The starting design was a 120-residue nanobody directed against a PIG-L family deacetylase. All structures and binding effects described here were computed rather than measured.

Target sequence: MDKNKRALVIVAHPDDETIWMGGTILKNKNWDWTILSLCRAFDYDRVPKFNKVCEFYGATPIIANLDDEKLEPLDIKEVIGVIEENLPYRSFNFIFTHGENGEYGHLRHKEVHRAVKAMINSGRLICDELHFFSYVPSNRFQPGVKDLKIPVPKQADLNIELSQIEHENKLKIIKDIYGFQPESFETLSCNSKESFVKVL

Starting nanobody: DVQLVESGGGLVQAGGSLGLSCAASGTIGSIVYAGWYRQAPGKQREMVATSLSRGTIVYADSAKGRFTISRDNAKNTVYLQMNSLKPEDTAVYYCNYMLQLSGRGTQNYWGQGTQVTVSS

The predicted pose of the binder on its target:
């Protein structure tokens, strides 16, 4: 009954934990969640919102400061180093992170994917199950933003259907806590389904 | 500025006990987690015990059942009680704080280390 599964979410940005897997977190609030966002530690607007979201989830919030402005490719060793500096321990039951395609091609998402995969393969990070977000761009575009397609879940090894309440809570977090507009990419990407490729 | 003050190391016979403490002072914001790492000669630094602000405590396998981490929130101090000490526990012990600072995200702080030597 009181078995705490230790779960880690490693994402590039504060909001990614909710957009791609917020419903999965809500379904498993009895787990011991740690949410690590690798960018935006000096974003004075976003940091308090991330903390409030993690408080809502009952999760430990950690936020670091990989470059999110220049968007030049990062050395994977640098990404690994930032992850290692910020984690309180290295062994989890579940780890969730970005898919290989970065959901919609985002450079930081892809780099986080590669770093986590490398850490698992080398034993620098240990888990019972490793899950990658499984999303692909759809034919739907964000209004007013060129060439930004809204991602949708791609059926994979684990496919989670959210209840109406869970989906509504996911949308409330994005709109009411993070403050994104109803027509924003972030809000439109909050699907009622969440999919994961299971690697372990 | 954040300052960490470690104390409590020393020499002890196998089977004995030692208590370590680490007080954090300055503009510390809020504590995300605090804990203890150790590094023996020729080995990599390893986590011994960590206490998350939300109450979770994690021990390394080598420490379970023998070591106890605790905190005094009023003093911003983390403790490690080490019982049934073995020669393989000989190492430099470092306290570690992850702090959330006002106006920023999280930042890691380390003590200077304290030597624990367990003689057979």
């Amino acid at each position: 009954m009181d078995k705490n599964k230790r779960a880690l979410v490693i994402v590039a940005h504060p909001d990614d934990e909710t957009i791609w897997m917020g419903g999965t977190i809500l379904k498993n609030k009895n787990w011991d969640w740690t949410i690590l966002s690798l960018c935006r530690a000096f974003d004075y607007d976003r940091v308090p919102k991330f903390n409030k979201v993690c408080e809502f989830y009952g999760a430990t919030p950690i936020i670091a400061n990989l470059d999110d402005e220049k968007l030049e490719p990062l050395d994977i060793k640098e990404v690994i180093g930032v992850i290692e500096e910020n984690l309180p321990y290295r062994s989890f039951n579940f780890i969730f992170t970005h898919g290989e395609n970065g959901e919609y091609g985002h450079l930081r998402h892809k780099e986080v994917h590669r770093a986590v995969k490398a850490m698992i393969n080398s034993g620098r990070l240990i888990c019972d199950e490793l899950h990658f977000f499984s999303y692909v761009p759809s034919n739907r575009f964000q209004p007013g933003v060129k060439d930004l397609k809204i991602p949708v879940p791609k059926q994979a090894d684990l496919n989670i259907e959210l209840s109406q309440i869970e989906h509504e809570n996911k949308l409330k977090i994005i709109k009411d806590i993070y403050g994104f507009q109803p027509e924003s990419f972030e809000t439109l990407s909050c699907n009622s389904k969440e999919s994961f490729v299971k690697v372990l | 500025d954040v300052q960490l003050v470690e104390s409590g190391g020393g020499l002890v016979q196998a089977g004995g006990s030692l208590g370590l403490s680490c007080a954090a002072s300055g503009t510390i914001g809020s504590i995300v987690y605090a804990g203890w790492y150790r590094q023996a000669p020729g080995k990599q630094r390893e986590m011994v015990a960590t206490s998350l602000s939300r109450g979770t405590i994690v021990y390394a396998d080598s420490a379970k059942g023998r070591f106890t981490i605790s905190r005094d929130n009023a003093k911003n101090t983390v403790y490690l009680q080490m019982n049934s000490l073995k020669p393989e526990d000989t190492a430099v012990y470092y306290c570690n704080y992850m702090l959330q600072l006002s106006g920023r995200g999280t930042q890691n702080y380390w003590g200077q280390g304290t030597q624990v030597t367990v003689s057979s």

Residues are numbered sequentially along each chain, not by an antibody scheme. The nanobody lay across the target's strand T60–I63 and the nearby stretch E85–Y89. Its CDR1 placed Y33 against target I62, L87 and P88, while CDR2 reached target R6, D32 and G58–T60. CDR3 hydrogen-bonded to target N51 and to the backbone at A41, I63 and E85. Each variant was made from the best design so far, the incumbent, and compared with it. All mutations were in the nanobody.

## Variant 1: M98N

M98, in CDR3, packed against target N86. In the M98N variant, predicted recognition of the target was better, and it became the incumbent. N98 only grazed N86, but nanobody Y33 now packed against that residue and T106 hydrogen-bonded to it. The shorter, polar side chain may have left these neighbours room to approach.

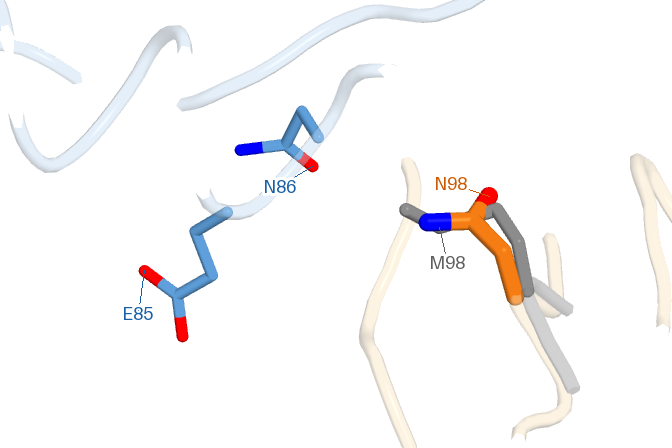
M98N near target E85 and N86, with the old side chain gray, the new one orange and target residues blue. Here and below, any dashes link polar atoms that lie close in one sampled model; a bond that most other predictions lack is treated as absent in the text.

## Variant 2: S30E/Q100R

S30, in CDR1, had no steady contact, whereas Q100, in CDR3, hydrogen-bonded to target N51. Together, S30E/Q100R greatly worsened predicted binding and were discarded. E30 made no steady contact either, and R100 rested on N51 without the hydrogen bond. Arginine probably fitted this partner less well than glutamine's amide, although the two mutations were not separated.

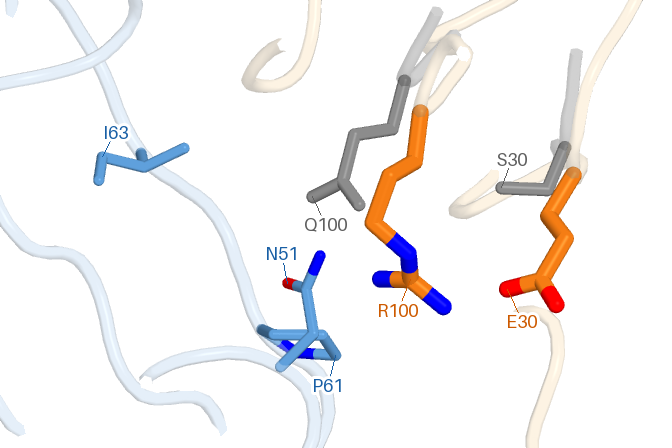
S30E/Q100R, with target N51, P61 and I63.

## Variant 3: T56Y

T56, in CDR2, packed against target D32 and hydrogen-bonded to it. The T56Y variant was predicted to lose much affinity and was not kept. Tyrosine retained the packing but not the bond, and nanobody Y33 lost its packing on target N86 and L87. In this background, the larger ring may have disturbed the fit.

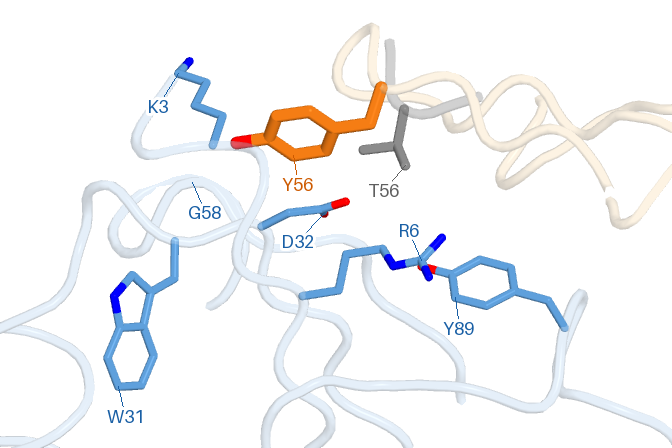
T56Y, with target R6, W31 and D32.

## Variant 4: L52T/T106N

L52, in CDR2, lay against target T60, P88 and Y89. T106, in CDR3, packed on target I62 and hydrogen-bonded to N86 and the I63 backbone. Introducing L52T/T106N gave tighter predicted binding, and both were carried forward.

T52 packed only on P88, while its neighbour T50 gained a bond to the P88 backbone. N106 gave up N86 but bonded to the backbone of both P61 and I63. An amide can donate and accept hydrogen bonds, which plausibly suited this exposed strand edge, though either mutation could have supplied the gain.

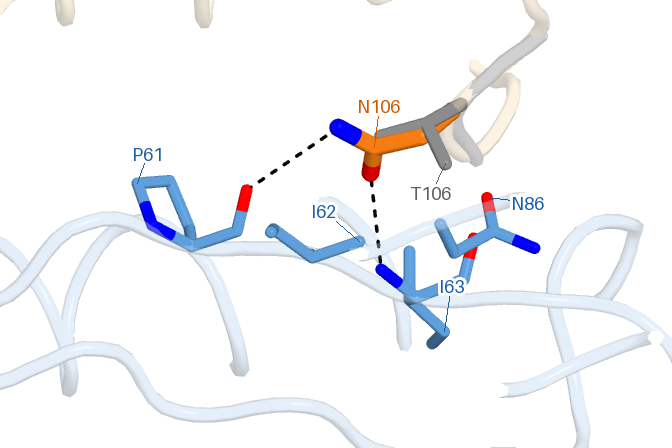
T106N, with target P61, I62, I63 and N86.

## Variant 5: Y33Q/R54F/N108H

Y33 packed on target I62, L87 and P88. R54, in CDR2, lay along target G58–T60 and bonded to the G58 backbone, and N108, in CDR3, bonded to the backbone of target E85. In the Y33Q/R54F/N108H variant, predicted recognition was far poorer, and it was dropped. No reliable binding position emerged, so the loss could not be traced to any one contact.

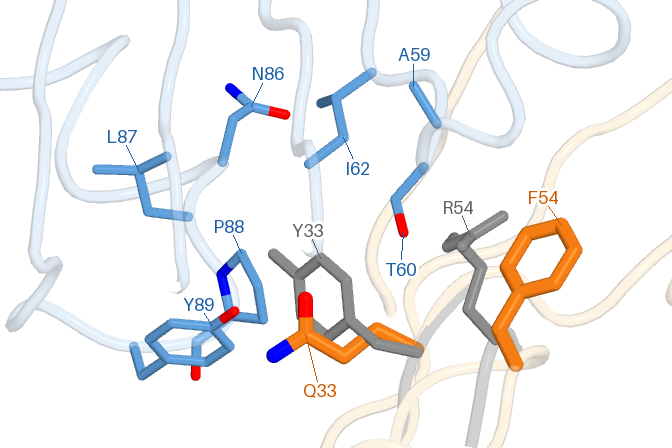
Y33Q and R54F laid onto the earlier design's pose, with target A59, T60, I62 and N86–Y89.

## Variant 6: Q100S

Q100S shortened the side chain that hydrogen-bonded to target N51. This mutation sharply worsened modelled binding, so glutamine stayed. Serine scarcely reached N51, and no other contact change was evident. Polarity alone was apparently insufficient: the position seemed to need an amide at the right distance.

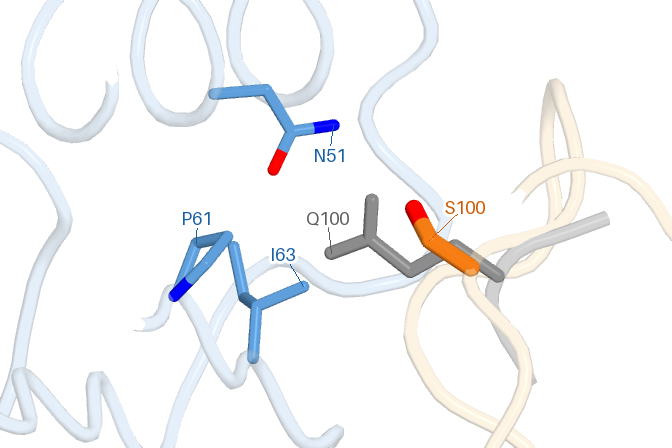
Q100S, with target N51, P61 and I63.

## Variant 7: A34T/T56Y/S102P

A34 in CDR1 and S102 in CDR3 had no steady contacts, while T56 bonded to target D32 and packed on D32 and Y89. The A34T/T56Y/S102P variant was predicted to gain affinity and became the incumbent.

T34 made no steady contact, and P102 brushed target Y44. Y56 now packed on target N4 and D32 and bonded to the W31 backbone. Nanobody V32 and M47 gained packing on target P61 and Y89, respectively. Since T56Y alone had fared badly in variant 3, its effect probably depended on the surrounding residues, including those changed in variant 4. Proline may also have stiffened CDR3, but no contribution was isolated.

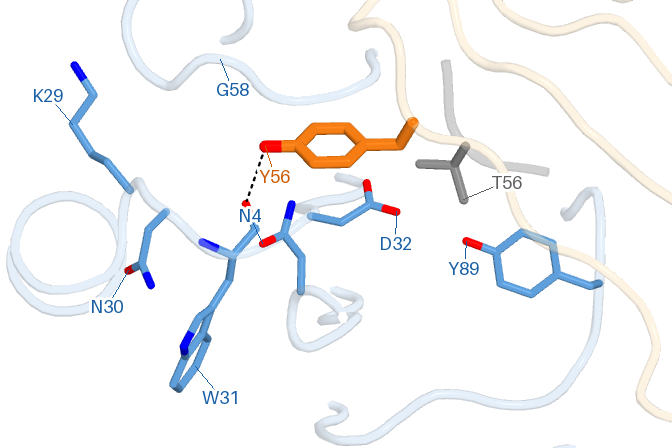
T56Y, with target N4, W31, D32 and Y89.

## Variant 8: V32I/G105E

V32, in CDR1, packed on target P61, and G105, in CDR3, lightly touched target A41 and I63. With V32I/G105E, predicted binding was much looser, and the incumbent stood. The nanobody's I32 still met P61, and E105 packed on target A41, A64 and N65. The added contacts did not explain the loss, though replacing glycine may have strained the loop or partly buried a charge.

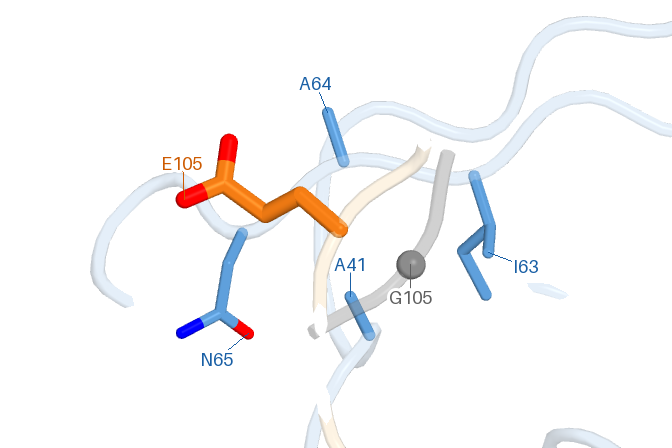
G105E, with target A41, I63, A64 and N65.

## Variant 9: Y33L/Y56F/G103F

Y33 now packed on target P88 and bonded to the N86 backbone. Y56 touched target N4, W31 and D32, and G103, in CDR3, grazed target A41, F42 and Y44. In the Y33L/Y56F/G103F variant, computed recognition was much poorer, and none of the mutations was kept.

L33 packed on T60 and P88, F56 only on D32, and F103 on F42 and Y44. Both tyrosines' bonds to the target backbone disappeared, and the new hydrophobic packing apparently could not compensate.

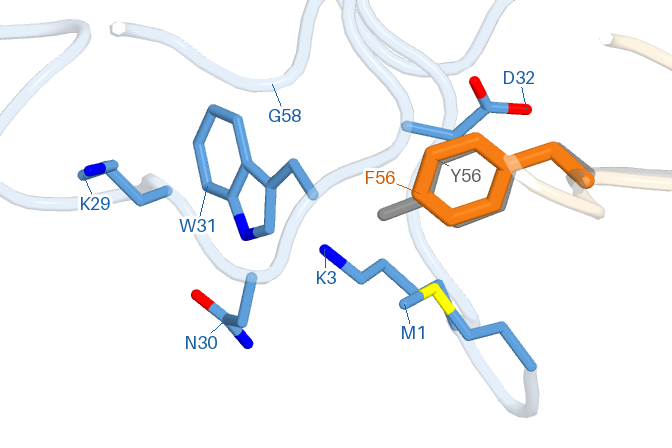
Y56F, with target N30, W31 and D32.

## Variant 10: Y33E

Y33E replaced the tyrosine that met target N86 and P88. This mutation severely worsened predicted binding and was discarded. The variant could not be placed on the target with confidence. A charged carboxylate was probably a poor substitute for a ring lying on proline, and it could not donate a hydrogen bond to a backbone carbonyl.

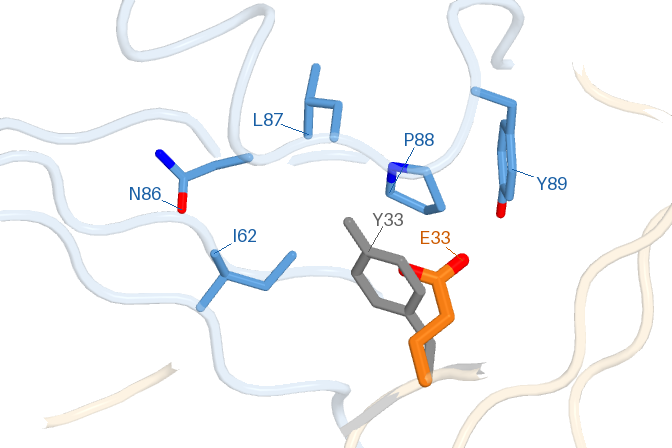
Y33E laid onto the earlier design's pose, with target I62 and N86–Y89.

## Variant 11: Y56T/N106T

These mutations restored two starting residues, removing Y56 from target N4, W31 and D32, and N106 from target P61–I63. The Y56T/N106T variant was predicted to lose a great deal of affinity, so the incumbent remained. The threonines recovered their bonds to target D32 and N86, but the bonds to the W31 and P61 backbone were lost. This suggested that at least one of Y56 and N106 mattered in this background.

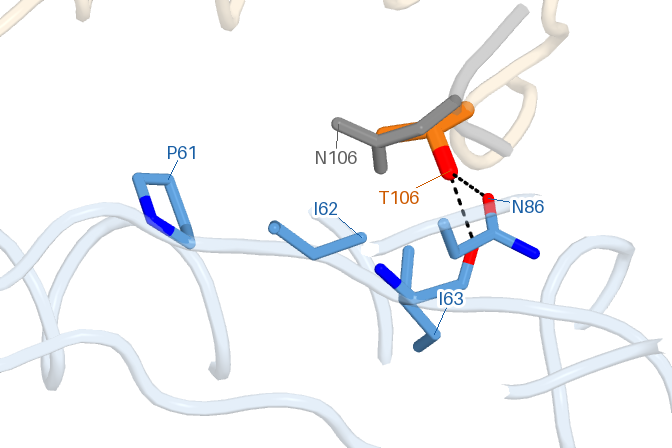
N106T, with target P61, I62, I63 and N86.

## Variant 12: R54F

R54 packed on target E55, G58 and A59 and bonded to the A59 backbone. Introducing R54F gave looser predicted binding, and arginine was retained. Phenylalanine packed along G58–T60 but lost E55 and the hydrogen bond. Arginine's donor groups and positive charge probably suited this acidic helix end better.

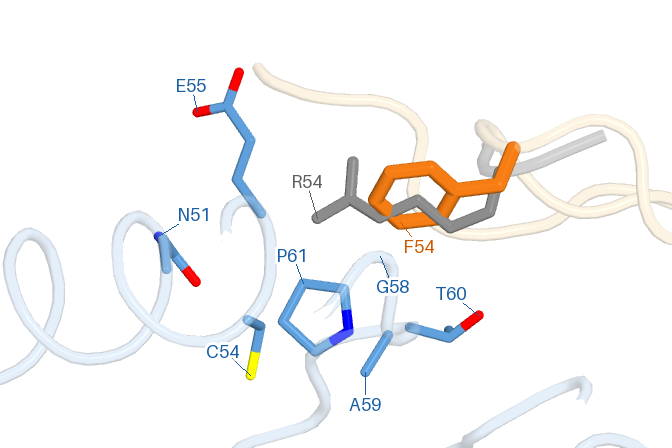
R54F, with target E55, G58, A59 and T60.

## Variant 13: V32S

V32 rested against target P61. In the V32S variant, predicted recognition was essentially intact, and the incumbent kept its place. Serine bonded to the P61 backbone while nanobody N106 lost its own bond there, so the changes may have roughly cancelled.

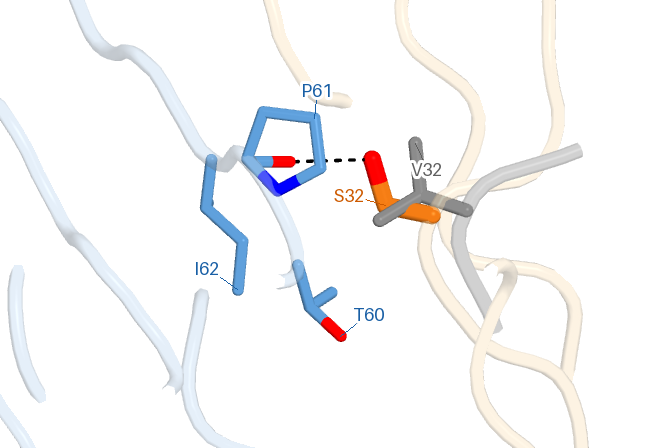
V32S, with target T60, P61 and I62.

## Variant 14: T50F/Y56N/N108R

T50, in CDR2, grazed target P88 and Y89, Y56 lay against target N4, W31 and D32, and N108 bonded to the backbone of target E85. Together, T50F/Y56N/N108R greatly worsened predicted binding and were set aside.

F50 packed on P88, and N56 bonded to D32 but lost N4 and W31. R108 packed on E85 and bonded to the backbone of target L87, but came close to target R90. Repulsion between the arginines and loss of the tyrosine were both plausible causes.

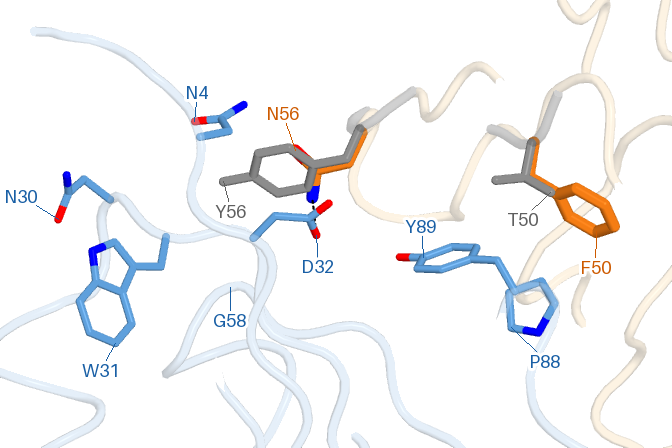
T50F and Y56N, with target N4, W31, D32, P88 and Y89.

## Variant 15: V32N/Y33W/G103L

V32 touched target P61, Y33 met target N86 and P88, and G103 skimmed target A41, F42 and Y44. The V32N/Y33W/G103L variant was predicted to lose much affinity and was not adopted.

N32 bonded to the P61 backbone and L103 engaged Y44. W33 packed on target I62, L87 and P88 but lacked the bond to N86, and nanobody R54 lost target E55 and A59. The added bulk may have shifted the nanobody, although no single mutation could be blamed.

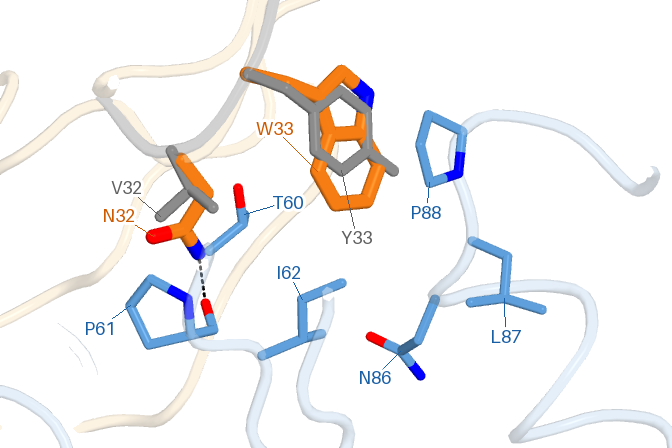
V32N and Y33W, with target P61, I62 and N86–P88.

## The best design

Variant 7 was the best overall, carrying A34T/L52T/T56Y/M98N/S102P/T106N. Its interface was modelled with confidence, and its predicted binding was far better than that of the starting design.

Final nanobody: DVQLVESGGGLVQAGGSLGLSCAASGTIGSIVYTGWYRQAPGKQREMVATSTSRGYIVYADSAKGRFTISRDNAKNTVYLQMNSLKPEDTAVYYCNYNLQLPGRGNQNYWGQGTQVTVSS

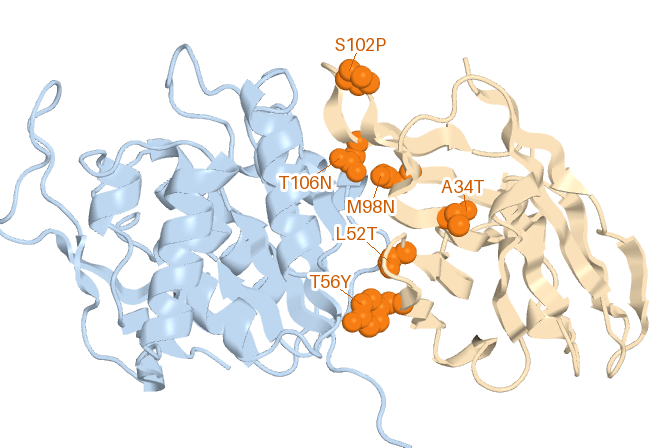
The final complex, with the target pale blue, the nanobody pale orange and the side chains that differ from the start as orange spheres.

The predictions favored side chains that combined packing with hydrogen bonds to the target's exposed backbone. Single mutations supported nanobody Y33 against target N86 and P88, R54 beside target E55 and A59, Q100 reaching target N51, and asparagine over methionine at 98. Evidence from combined mutations favored N106 along target P61–I63 and Y56 at target N4, W31 and D32, the latter only in a suitable background. Nanobody N108 bonded to the backbone of target E85, while Y37, M47 and V58 covered target P88 and Y89. Position 32 accepted valine or serine.

The predictions argued against an acid at 33, a short side chain at 100 and phenylalanine at 54. Less certainly, they disfavored enlarging glycines 103 and 105 or placing a positive charge near target R90. Extra packing did not rescue variants that gave up well-placed hydrogen bonds.